Antibody variants against a helix-turn-helix protein

The target is a helix-turn-helix protein from Cyanobacteriota: MGRAGKALKQVLENYDISQNKLAVALGVRRSVVYRWYHELTDPTAETVAEIATALKSINPEAAAEFIRLYVGDFL

The starting antibody Fv, with heavy (HC) and light (LC) chains each numbered sequentially: VH: QVQLVQSGAEVKKPGASVKVSCKASGYTFTSYGMEWVRQAPRQGLEWMGEIRSAFGTTRLNQKFKDRVTMTRDTSTSTVYMELSSLRSEDTAVYYCARHDSTKGFDYWGQGTLVTVSS VL: DIVMTQTPLSLSVTPGQPASISCRSSQSLVLAPDMTDLYWYLHKPGQPPQLLIYEASNRASGVPDRFSGSGSGTDFTLKISRVEAEDVGVYYCMQAMYFPLTFGGGTKVEIK

All structures and shifts in binding here come from computation, not measurement.

1. LC A96 rests against target R29 and forms a backbone hydrogen bond with it. Does a variant with A to W at LC position 96 hold the target more tightly? Prediction: Seemingly not; its grip stays similar, and the starting design remains the baseline. Tryptophan keeps both contacts, while the salt bridge from HC E50 to target R29 and the backbone hydrogen bond from LC L31 to target Y34 disappear. The extra bulk appears to offer no net benefit.

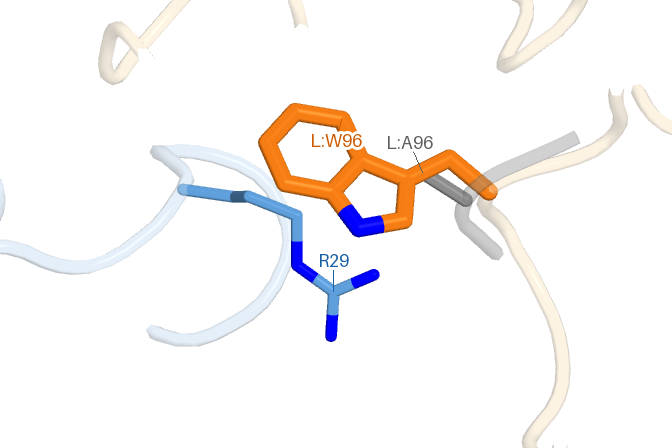
A to W at LC position 96 beside target R29, with the old side chain gray, the new one orange and target residues blue. Each close-up shows one of several predicted models, with close polar atoms joined by dashes; only those that persist from model to model count as bonds in the text.

2. LC M35 lies against target R30, S31 and Y34. Imagine changing only M to Q at LC position 35: how would affinity compare? Prediction: Lower than the baseline's, so methionine stays. The variant cannot be placed reliably on the target, but a polar amide may suit this patch less well than methionine's flexible, nonpolar chain.

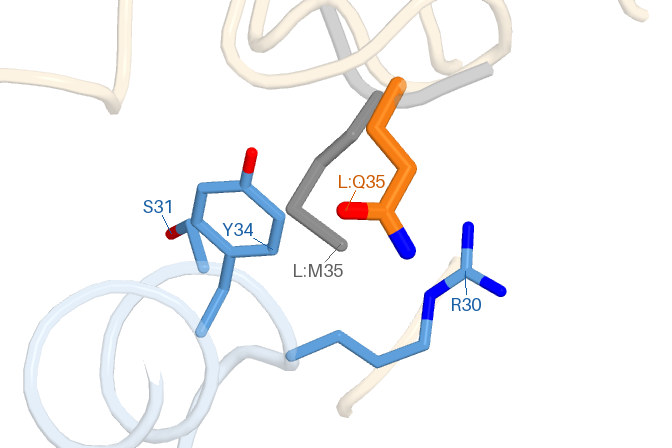
M to Q at LC position 35, with target R30, S31 and Y34.

3. LC A32 touches target Y34. What happens to binding with A to F at LC position 32? Prediction: It gets weaker, and alanine is kept. No dependable bound structure emerges; possibly a phenyl ring is too large for a spot where a methyl group fits.

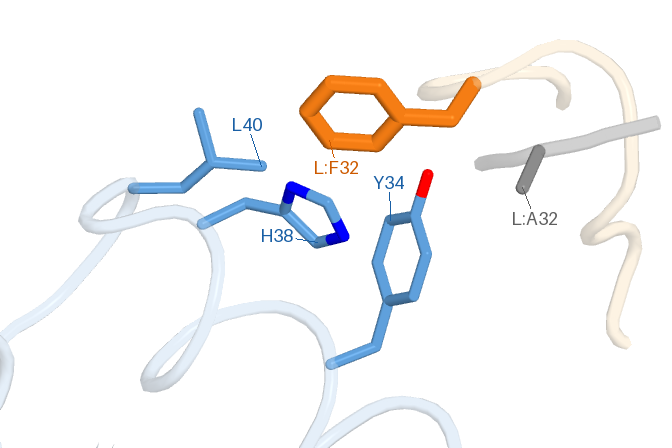
A to F at LC position 32, with target Y34, H38 and L40.

4. HC S101 sits against target A23 and shares a backbone-to-backbone hydrogen bond with target R30. In what direction, if any, would S to R at HC position 101 move binding? Prediction: Downward, so the baseline stands. The new contacts are uncertain, though a long, positive side chain could crowd the backbone pairing or repel the target's nearby arginines.

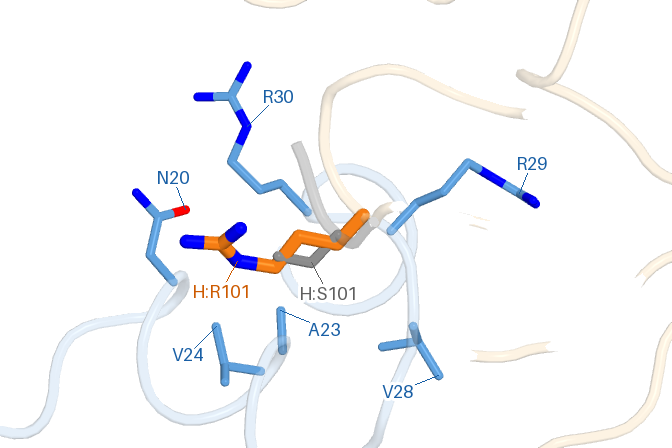
S to R at HC position 101, with target residues including N20, A23 and R30.

5. HC F55 leans on target E50 and T53, while HC S101 meets target A23 and R30. Would F to L at HC position 55, together with S to E at HC position 101, hurt the binder's grip? Prediction: Yes, it would weaken binding greatly, and neither mutation is kept. The model gives no trustworthy arrangement of the complex. Lost aromatic surface and crowding at HC position 101 are both plausible causes, but their shares cannot be separated.

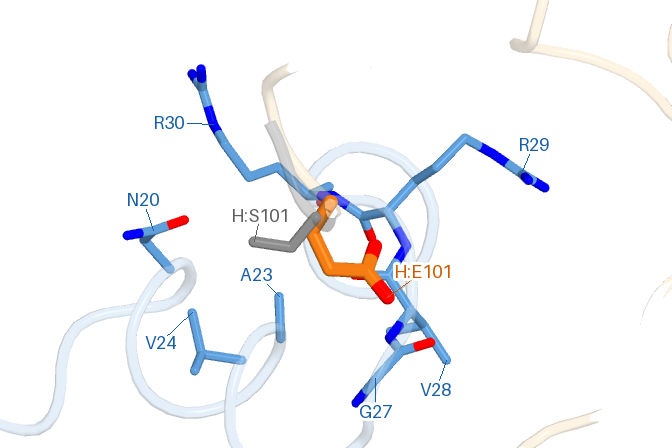
S to E at HC position 101, overlaid on the earlier design's pose, near target N20, A23 and R30.

6. HC H99 presses against target R29. Is H to S at HC position 99 positive, negative or null for affinity? Prediction: Positive, most likely, and this variant becomes the baseline. Serine only grazes target R29, and LC L31 loses its backbone hydrogen bond to target Y34. These losses do not explain the gain, although a smaller neighbor may give the arginine room to settle.

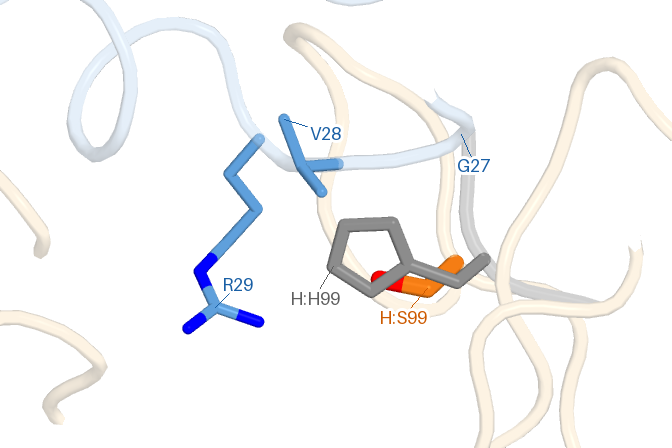
H to S at HC position 99, with target G27, V28 and R29.

7. HC Y32 makes only glancing contact with target G27. Does Y to W at HC position 32 tighten the hold on the target? Prediction: Seemingly not; the grip loosens, so tyrosine stays. Tryptophan finds no lasting contact, and neighboring HC G33 loses its backbone-to-backbone hydrogen bond with target G27. The larger ring may nudge this loop out of position.

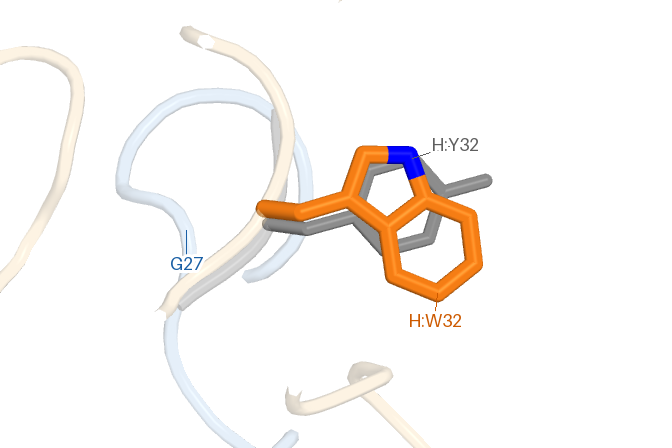
Y to W at HC position 32, with target G27.

8. LC L31 nestles among target S31, Y34 and R35. If a binder differs from the baseline only by L to D at LC position 31, how does its affinity compare? Prediction: Roughly unchanged, and leucine is retained. Aspartate trades that packing for a salt bridge with target R35, suggesting that the two kinds of contact are worth about the same here.

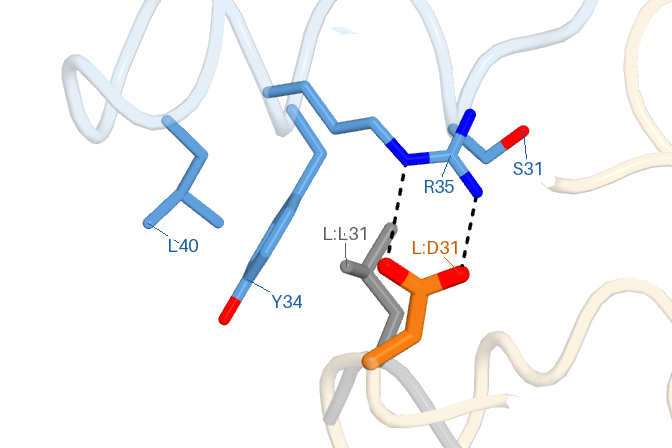
L to D at LC position 31, with target S31, Y34, R35 and L40.

9. In the current baseline, HC S101 hydrogen-bonds to target N20 and pairs with the backbone of target R30, while LC F99 brushes target R29. What happens with S to Q at HC position 101 plus F to D at LC position 99? Prediction: Binding gets weaker, and both are dropped. Glutamine keeps the backbone pairing but exchanges the bond to target N20 for contact with target A23 and V24. Aspartate has no stable target partner, and HC R59 now sits near the likewise positive target R29. Either the lost bond or the repulsion could contribute.

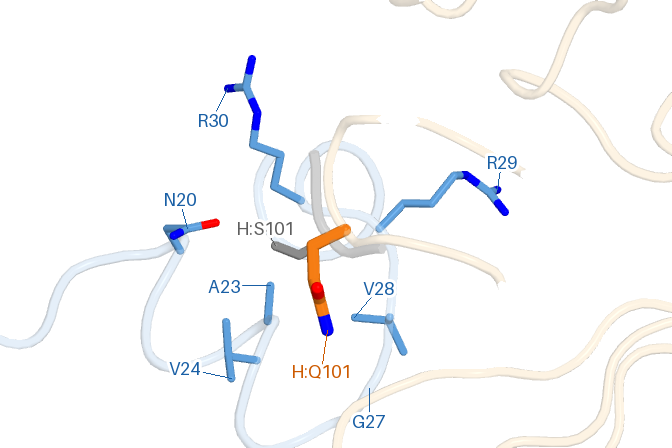
S to Q at HC position 101, with target residues including N20, A23, V24 and R30.

10. LC D37 has a hydrogen bond to target S31 and a salt bridge with target R35. Which way, if any, would D to L at LC position 37 move binding? Prediction: Sharply upward, making this the new baseline. Leucine gives up both polar interactions and simply fits against target S31. LC D34 also loses a backbone hydrogen bond to target R30, and LC A96 its packing with target R29. The contacts alone do not account for the gain; perhaps stripping water from aspartate costs more than its bonds repay, whereas leucine is readily buried.

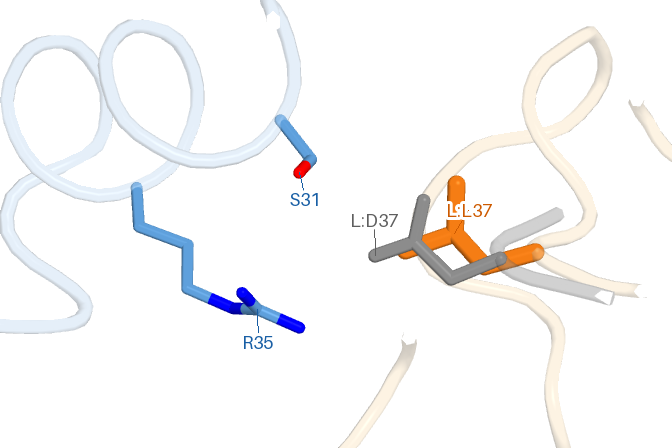
D to L at LC position 37, with target S31 and R35.

11. HC S31 scarcely reaches target V24 and G27, while HC R52 lies along target V28 and forms a salt bridge with target E50. Would S to H at HC position 31 plus R to K at HC position 52 hurt the grip? Prediction: No, they would improve it, and both join the baseline. Histidine settles against target V24, and lysine preserves both of arginine's interactions. The added packing is a plausible reason, but neither mutation is tested alone.

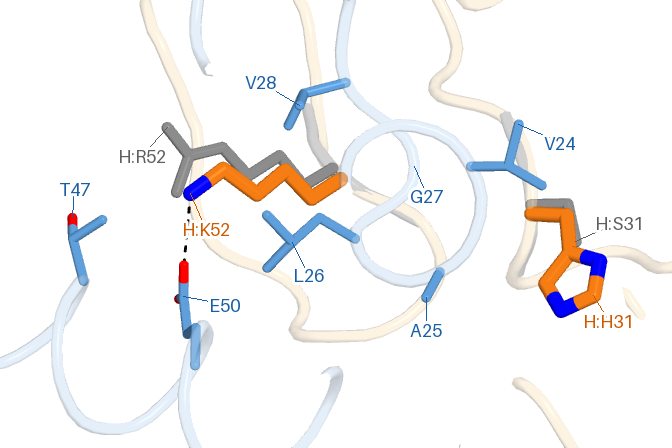
S to H at HC position 31 and R to K at HC position 52, with target residues including V24, V28 and E50.

12. HC G33 pairs with the backbone of target G27, and HC S101 bonds to target N20 and R30. How would you rate G to I at HC position 33 with S to T at HC position 101: positive, negative or null? Prediction: Negative, most likely, so neither is adopted. Isoleucine contacts target G27, V28 and R29 but loses the backbone bond. Threonine keeps serine's bonds and also touches target A23 and V24, while HC T102 gains a hydrogen bond to target R30. The lost backbone bond, or crowding at either site, may outweigh these additions.

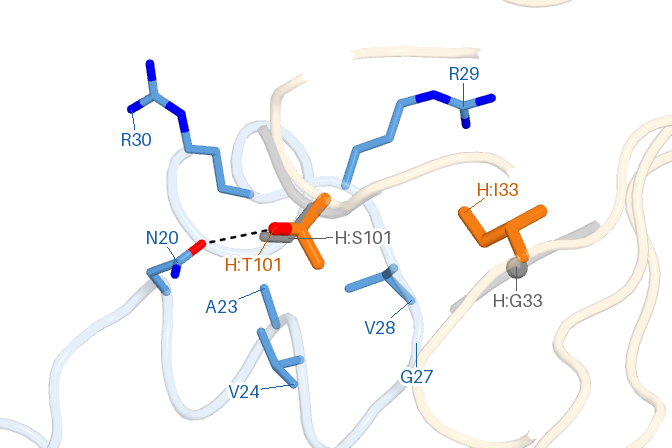
G to I at HC position 33 and S to T at HC position 101, with target residues including N20, G27 and R30.

13. HC T102 rests on target R30. Does T to W at HC position 102 make the binder hold on more tightly? Prediction: Seemingly not; the grip is much the same, and threonine stays. Tryptophan still meets target R30 and adds packing and a hydrogen bond with target N20. The contacts leave it unclear why this brings no gain.

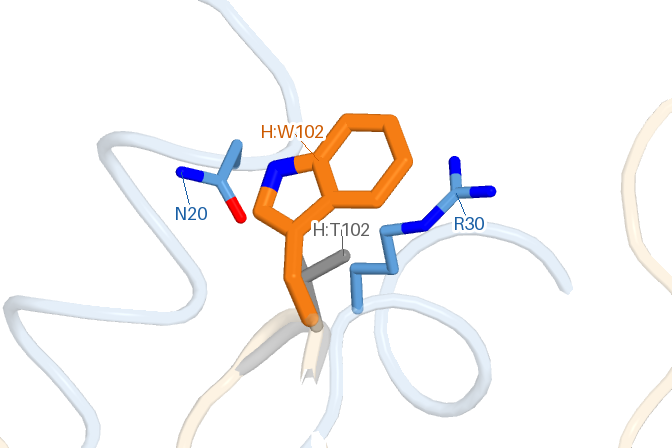
T to W at HC position 102, with target N20 and R30.

14. LC L101 just skims target R29. Imagine changing only L to I at LC position 101: how would affinity compare? Prediction: Comparable, leaving the baseline in place. Isoleucine is equally peripheral, while HC S99 gains a hydrogen bond to target R29 and HC T102 loses its packing against target R30. These similar nonpolar residues seem interchangeable here.

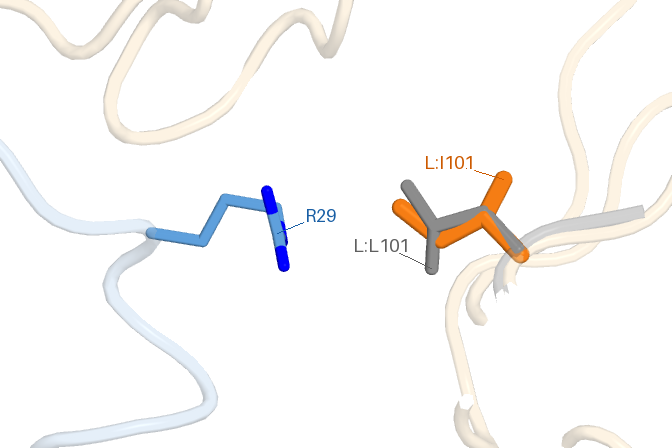
L to I at LC position 101, with target R29.

15. LC D34 now has only marginal contact with target R30. What happens to binding with D to Y at LC position 34? Prediction: Nothing really, and aspartate is kept. Tyrosine hardly engages target R30 either, so this side chain probably contributes little.

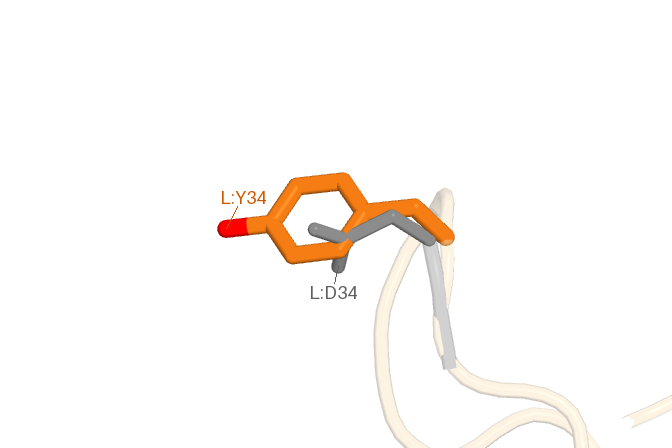
D to Y at LC position 34, with no target residue close enough to be drawn.

The best design overall is variant 11, predicted to bind far better than the start, with a confidently modelled interface. It carries S to H at HC position 31, R to K at HC position 52, H to S at HC position 99 and D to L at LC position 37.

Its sequence: VH: QVQLVQSGAEVKKPGASVKVSCKASGYTFTHYGMEWVRQAPRQGLEWMGEIKSAFGTTRLNQKFKDRVTMTRDTSTSTVYMELSSLRSEDTAVYYCARSDSTKGFDYWGQGTLVTVSS VL: DIVMTQTPLSLSVTPGQPASISCRSSQSLVLAPDMTLLYWYLHKPGQPPQLLIYEASNRASGVPDRFSGSGSGTDFTLKISRVEAEDVGVYYCMQAMYFPLTFGGGTKVEIK

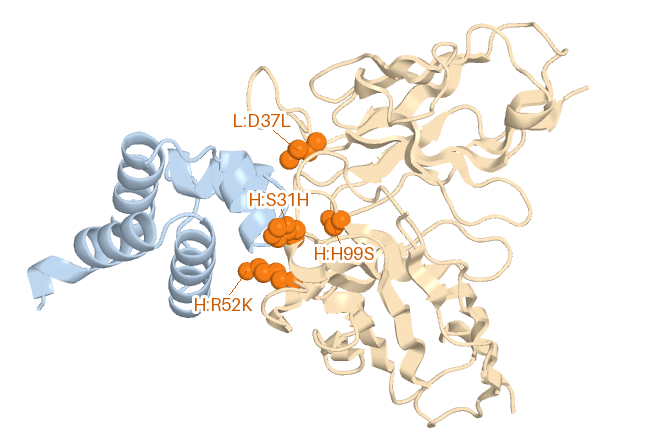
The final complex, with the target pale blue, the binder pale orange and side chains that differ from the start as orange spheres.

The predictions favor a binder that meets the target's charges with opposite ones: HC E35 and E50 for target R29, LC E55 for target R30, and HC K52 for target E50. Alongside these, HC T57 hydrogen-bonds to target E50, aromatic HC F55 covers target L26, E50 and T53, and HC H31 meets target V24, though none of these binder positions is varied alone.

Near the target stretch from G27 to R30, the predictions favor small residues: serine at HC position 99, plus HC G33 and S101, which bond to the target's backbone. Around target S31 and Y34 they favor nonpolar side chains, with leucine at LC position 37, methionine at 35 and a compact alanine at 32. LC position 31 accepts either leucine or aspartate.

The predictions argue against larger rings at position 32 of either chain, glutamine at LC position 35 and aspartate at LC position 37. Every variant that enlarges HC S101 also fares worse, although only arginine is tried alone. Extra bulk at HC position 102 or LC positions 34 and 96 brings no predicted advantage, even where it adds contacts.